Nanobody edits against a YbjN domain-containing protein

The site on this YbjN domain-containing protein from Pseudomonadota posed a mixed chemical problem. Acidic side chains, which are costly to bury without a polar partner, lay among aromatic rings that suit nonpolar contact. All structures and binding changes here were computed by a structure prediction model that judged each variant's interface; none was measured.

Target: MAIDLAEVSEFNDNALQVVERVVTAAKLQFEWFSSDDIAAEYKGRWGSYQLWFAVRKDVQVMHVSCGLDLHVSEAKFGDLYPLLAKINERLWLGHFDVWHEEGQPNWRHAVVFREGPVPNDQQISEIVGAAIDDCERYFPAFREVLQCGTDPDIALAAAITDTIGEA

Starting nanobody, numbered sequentially rather than by an antibody scheme: QVQLQESGGGLVQAGGSLRLSCAASGRTIFINRLGWFRQAPGTEREFVAAISRRGGNTYYADSVKGRFTISIDKAKNTVYLQMNSLKPEDTAVYYCAASPNPEAYDEYNYWGQGTQVTVSS

Predicted starting complex, target first:
């Protein structure tokens, strides 16, 4: 009798179940969009951030993204790219990017767990915390460049100074 | 979670105009794109038009380009479809749909109940 593996292979919920526990503990509003996707809202200092957690079961990778509530018109992508490069060299986890079709700046990170255990609660909490902290720290720089035309070096320096002054 | 409610369907003569509305409610922060699909009896549902919620970029099926215009009122989370120069082949049930996935814009997870549009000769 061999009815042993089909049900195990159907359940890649463990990674997103960990996400659910973490966002619940952080008291974020969230919902499942499918068995492979969770979205959460973080209400930050500068506005709401749109967290998205997606698992690709076939490759056992989880994408984490955190969208900024800003819009980049097609004419302004060139103004944004120097800022992205300068911010990203400072980051230890994740990176900022832009969804060009939608014109939305975002923080992105991918977690590979193929051939290993799914991320645990502390690992997911650290990733979520990094996403939120980076978005909170650098949102004003994005806003200054996109809405005020501020030079990227000046906008970045101001964001870094504010963070240090608040610590 | 997200609820979509269409309005504005009805009967109109060929060459006429009609404006559809779709109000989104619930957790609308998770909506990235809103769109319209239509289905005539005995056919598959077909894409009509879509609009990005945040940036307002618009997308149209070839069969409606130049005649239909999609727009959005972001404050009300309401999308509109202005249909001009209507033809009998535009007769269908029109469905509002919403896409929450930032990595798959053409995957629509939320659907309205539909509103009938009938274009008479």
């Amino acid at each position: 009798m061999a009815i042993d593996l089909a049900e195990v292979s159907e359940f890649n919920d463990n990674a997103l179940q960990v996400v659910e526990r973490v966002v619940t503990a952080a008291k974020l509003q969230f919902e499942w969009f499918s068995s492979d996707d969770i979205a959460a809202e973080y209400k930050g200092r500068w506005g709401s951030y749109q967290l998205w957690f997606a698992v690709r079961k076939d490759v056992q990778v989880m994408h984490v993204s955190c969208g900024l509530d800003l819009h980049v018109s097609e004419a302004k992508f060139g103004d944004l790219y120097p800022l992205l490069a300068k911010i990203n060299e400072r980051l230890w986890l994740g990176h900022f990017d832009v969804w060009h079709e939608e014109g939305q700046p975002n923080w992105r990170h991918a977690v590979v767990f193929r051939e290993g255990p799914v991320p645990n609660d502390q690992q997911i909490s650290e990733i979520v915390g990094a996403a939120i902290d980076d978005c909170e720290r650098y949102f004003p720089a994005f806003r200054e460049v996109l809405q005020c035309g501020t030079d990227p070096d000046i906008a970045l320096a101001a964001a870094i100074t504010d963070t240090i002054g608040e610590a | 979670q997200v609820q979509l409610q269409e309005s504005g369907g009805g009967l109109v003569q060929a060459g006429g105009s009609l404006r559809l509305s779709c109000a989104a409610s619930g957790r609308t922060i998770f909506i990235n794109r809103l769109g319209w699909f239509r289905q005539a009896p005995g056919t598959e549902r077909e894409f009509v038009a879509a609009i990005s919620r945040r940036g307002g970029n618009t997308y149209y099926a070839d069969s409606v380009k130049g005649r239909f215009t999609i727009s959005i009122d972001k404050a009300k989370n309401t999308v509109y479809l202005q249909m001009n120069s209507l033809k009998p082949e535009d007769t269908a049930v029109y469905y509002c749909a919403a896409s929450p996935n930032p990595e798959a814009y053409d995957e629509y997870n939320y659907w309205g109940q539909g509103t009938q549009v009938t274009v008479s000769s």

Candidate 1. R to Y at position 33 (CDR1), with Y to F at position 105 (CDR3), was predicted to weaken binding greatly. The binder's R33 had formed salt bridges with the target's E101 and E102, and its Y105 had rested against both. No reliable pose emerged. Removing a positive charge beside two carboxylates was a plausible cause, though neither edit was tested alone.

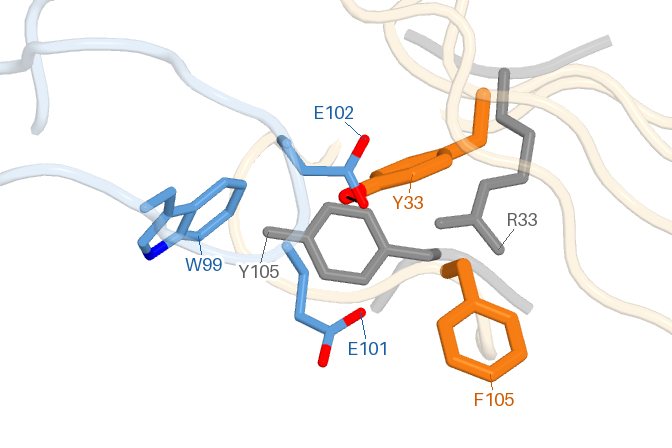
R to Y at position 33 and Y to F at position 105 near target W99, E101 and E102, with old side chains gray, new ones orange and target residues blue. Throughout, dashed lines are the polar contacts of just the one model drawn; the discussion ignores those that don't recur across predictions.

Candidate 2. Against the working design, still the starting sequence, E to M at position 103 and E to K at position 107, both in CDR3, likely tied on predicted binding. Position 103 traded a hydrogen bond to target H63 for nonpolar contact with H63 and W99, perhaps an even exchange. Position 107 made no lasting contact with either charge. Neither edit was kept.

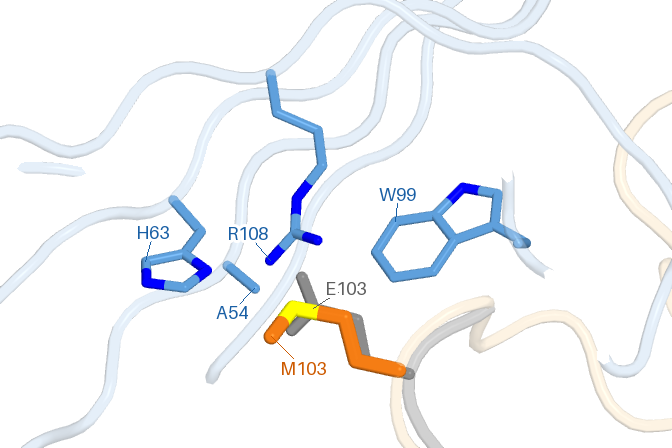
E to M at position 103, with target A54, H63, W99 and R108.

Candidate 3. Given Y to M at position 110 in CDR3, predicted binding rose. The tyrosine had hydrogen-bonded to target E31 and lain against target F33; methionine kept only the F33 contact. Elsewhere, binder F30 reached the target's own F30, while binder Y59 lost its hydrogen bond to target E101. A flexible, nonpolar side chain may have fitted the F33 ring better. This became the working design.

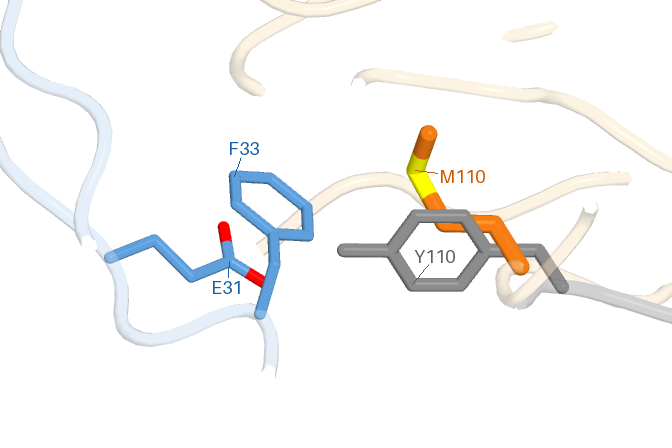
Y to M at position 110, with target E31 and F33.

Candidate 4. For F to Y at position 30 (CDR1) and Y to R at position 105, the prediction was a large loss of affinity. Binder F30 had nestled among target F30, E31, F33, A39, A40 and E41, and binder Y105 against target E102. The model could not place the variant reliably. An added hydroxyl may have been hard to accommodate in F30's close surroundings, but the arginine could also have contributed.

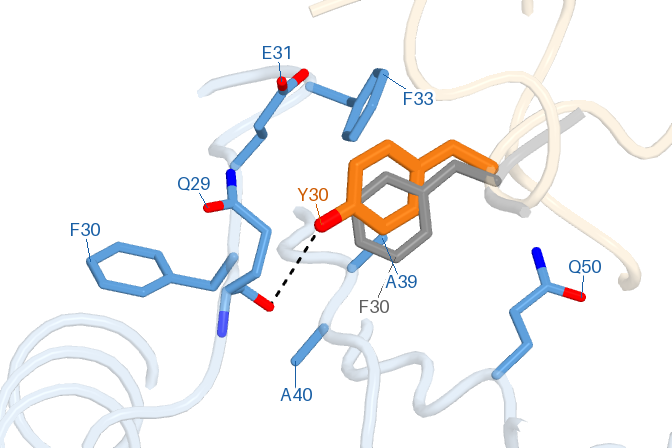
F to Y at position 30, with target Q29, F30, E31, F33, A39, A40 and Q50.

Candidate 5. With I to L at position 29 and F to Y at position 30, the binder was expected to hold the target far more loosely. Its I29 had touched target E41 and made a backbone hydrogen bond to target Q50. Again no dependable pose was found. The tyrosine shared with candidate 4 drew suspicion, although leucine's different branching might also have disturbed CDR1.

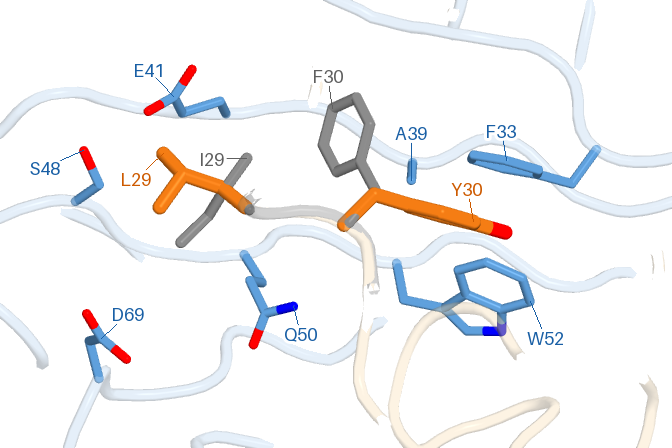
I to L at position 29 and F to Y at position 30, overlaid on the earlier pose, with target F33, A39, E41, S48, Q50, W52 and D69.

Candidate 6. I to F at position 29, with R to F at position 33, sharply weakened predicted binding. The edits put a bulky ring where isoleucine had met target E41 and removed the arginine's salt bridge to target E102. The pose became uncertain. As in candidate 1, lost charge pairing was a reasonable but unproven explanation.

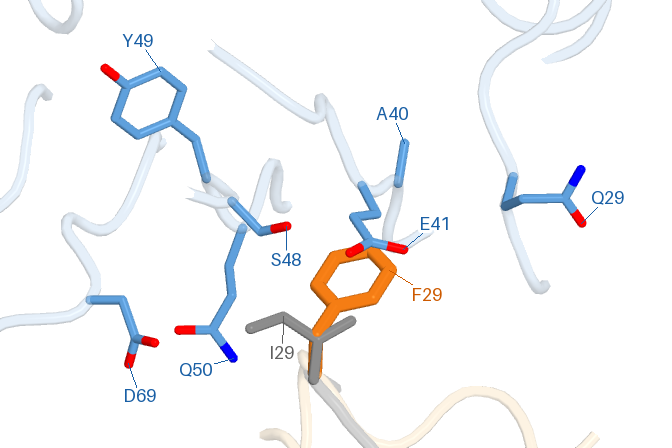
I to F at position 29, overlaid on the earlier pose, with target Q29, A40, E41, S48, Y49, Q50 and D69.

Candidate 7. Against the working design, P to R at position 100 (CDR3) and E to Q at position 103 likely drew level in modelled binding. The proline had touched target F33 and W52; arginine kept F33 and formed a salt bridge with target E31. Glutamine preserved the hydrogen bond to target H63 and picked up W52. The binder's R27 and F30 lost contacts, possibly cancelling those gains. Neither edit was kept.

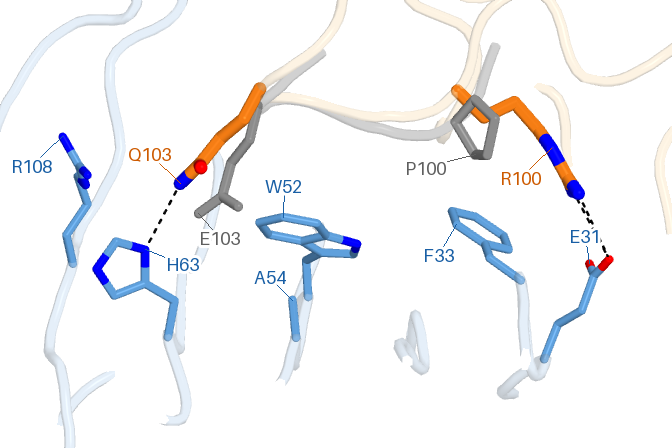
P to R at position 100 and E to Q at position 103, with target E31, F33, W52, A54, H63 and R108.

Candidate 8. Given Y to R at position 105 and M to Y at position 110, predicted binding dropped. Arginine stayed against target E102 and added a hydrogen bond to target Q104. The restored tyrosine regained its bond to target E31, while binder Q1 lost touch with that residue. Undoing candidate 3 may have explained the drop. Because R105 allowed a pose here, Y30 looked the likelier problem in candidate 4.

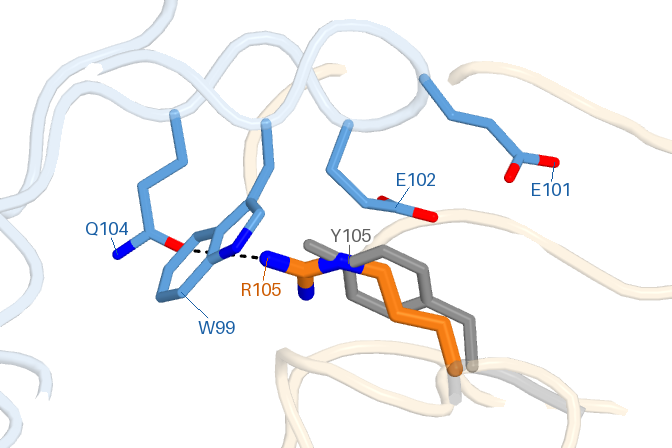
Y to R at position 105, with target W99, E101, E102 and Q104.

Candidate 9. For P to A at position 100, the predicted outcome was a loss of affinity. Alanine still touched target F33 and W52, and contacts elsewhere were both gained and lost, so they offered no clear explanation. Proline's ring may have braced CDR3 or covered the aromatic surface more fully, advantages that candidate 7's new contacts could have offset.

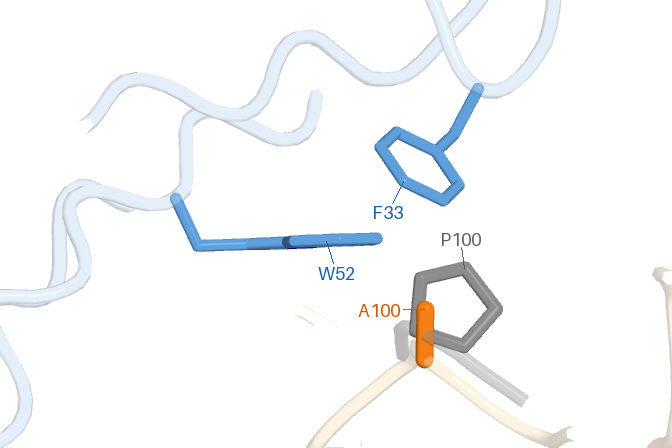
P to A at position 100, with target F33 and W52.

Candidate 10. With G to D at position 55 (CDR2) and Y to F at position 105, the binder was computed to bind much more loosely. The glycine had only grazed target H71, and the tyrosine had leaned on target E102. No credible pose remained. Aspartate might have been repelled by this acidic region, but F105 had also appeared in candidate 1, leaving the cause unresolved.

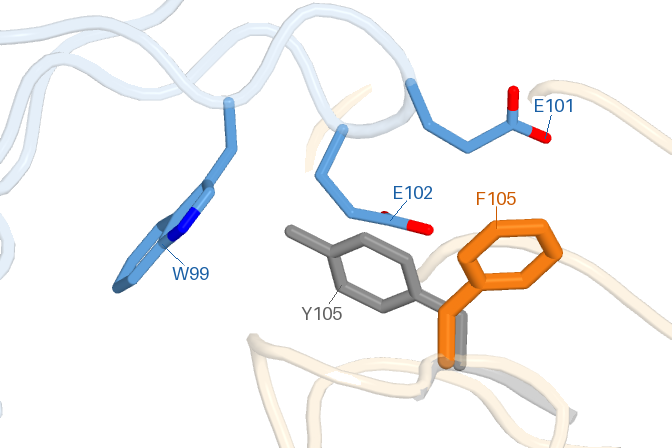
Y to F at position 105, with target W99, E101 and E102.

Candidate 11. P to L at position 100, with E to V at position 103, greatly weakened predicted binding. The pair replaced the proline against target F33 and W52 and removed the hydrogen-bond partner of target H63, and the model settled on no trustworthy pose. Candidate 2 had tolerated losing that bond, so branched side chains or a changed loop shape seemed likelier causes.

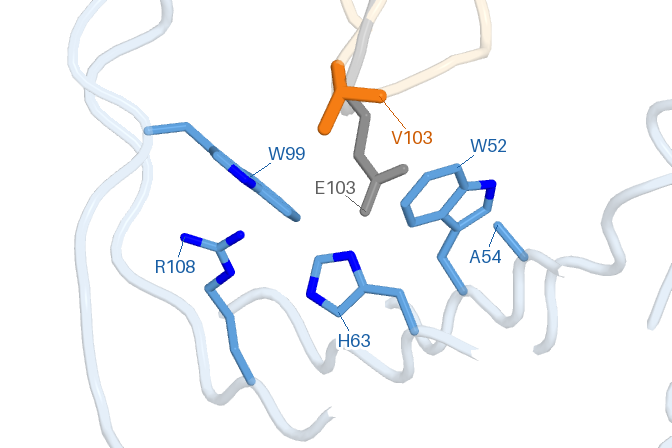
E to V at position 103, with target W52, A54, H63, W99 and R108.

Candidate 12. Against the working design, F to L at position 30 and Y to L at position 59 (CDR2) likely lost heavily on predicted binding. The variant could not be positioned with confidence. Binder Y59 had only brushed target E101 and E102, whereas binder F30 had been extensively engaged around target F33 and A39. That suggested, without proving, that leucine could not stand in for the flat ring at position 30.

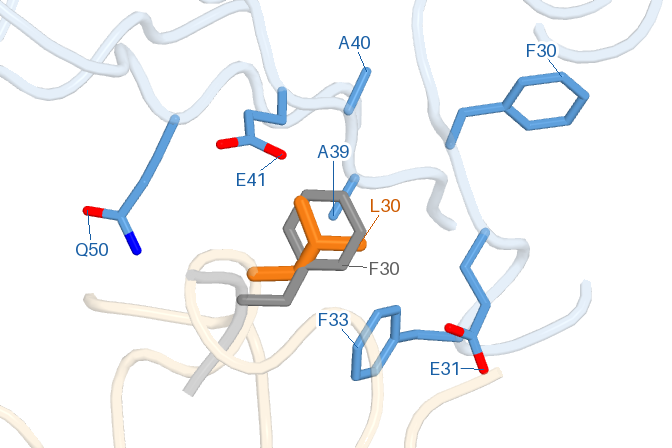
F to L at position 30, with target F30, E31, F33, A39, A40, E41 and Q50.

Candidate 13. Given Y to P at position 105 and N to Q at position 109, both in CDR3, predicted binding rose. Proline kept the contact with target E102, while glutamine gave up asparagine's hydrogen bond to the backbone of target F33. Binder E103 gained contact with target W52. Proline may have stiffened the loop in a useful shape, but the edits were not separated. Both entered the working design.

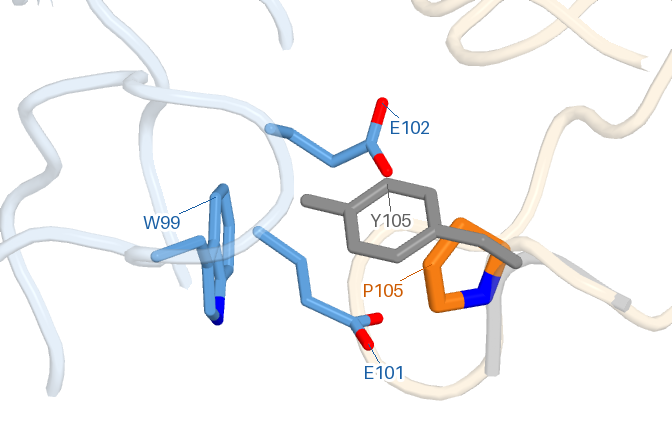
Y to P at position 105, with target W99, E101 and E102.

Candidate 14. For P to F at position 100 and E to A at position 103, the prediction was a steep loss of affinity. Phenylalanine still met target F33 and W52. Alanine lost glutamate's contacts with target W52 and H63, including the hydrogen bond, and touched W99 instead. These changes hardly explained so large a drop; losing proline's constraint may have contributed.

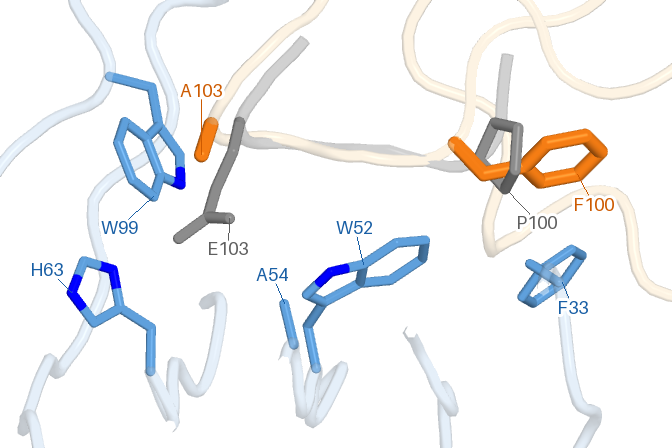
P to F at position 100 and E to A at position 103, with target F33, W52, A54, H63 and W99.

Candidate 15. With G to S at position 55 and Y to W at position 59, the binder was predicted to bind more tightly. Where glycine had skimmed target H71, serine hydrogen-bonded to the backbone of target E101 and pressed against E102. Tryptophan lay against E101, replacing tyrosine's bond to its backbone. Binder R33 and R54 added contacts with target E102 and H71, respectively. Together, the neutral edits seemed to fit this acidic helix more closely, and both were kept.

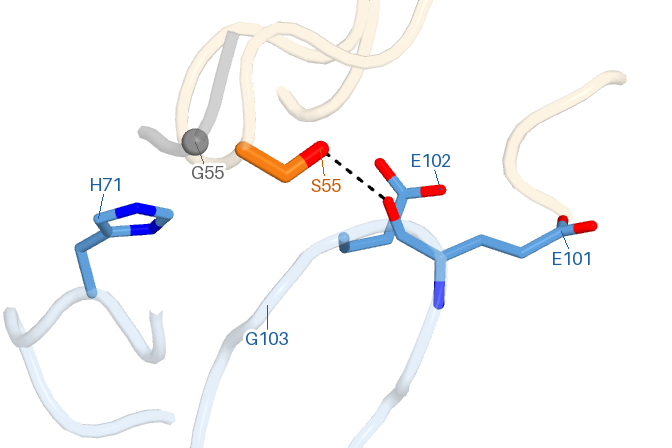
G to S at position 55, with target H71, E101, E102 and G103.

Candidate 15 was the best design overall, with a confidently modelled interface and far better predicted binding than the start. It carried S55, W59, P105, Q109 and M110.

Final nanobody: QVQLQESGGGLVQAGGSLRLSCAASGRTIFINRLGWFRQAPGTEREFVAAISRRSGNTWYADSVKGRFTISIDKAKNTVYLQMNSLKPEDTAVYYCAASPNPEAPDEYQMWGQGTQVTVSS

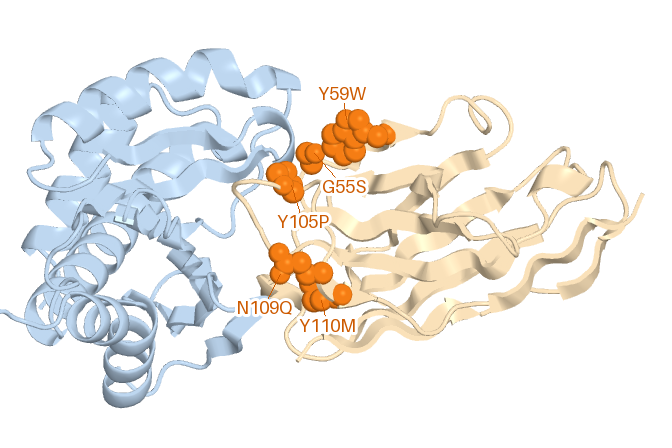
The final complex, with the target pale blue, the binder pale orange and side chains that differ from the start as orange spheres.

On the target's strands, the predictions favored close nonpolar contact: binder I29 against target E41, F30 beside target F33 and A39, M110 on F33, and P100 and P102 against W52. Around the target's acidic residues they favored positive or neutral partners: binder R33 paired with E101 and E102, R54 with D69, and S52, S55 and N57 supplying hydrogen bonds beside W59 and P105. Binder position 103 appeared to accept glutamate, glutamine or methionine near target H63.

The predictions argued against replacing binder I29, F30 or R33, and against F105 or D55, although each was tested only alongside another edit. They also disfavored small or bulky nonpolar replacements for P100. Added hydrogen bonds did not reliably help, and the clearest isolated gain gave one up while keeping a flexible, nonpolar side chain on target F33.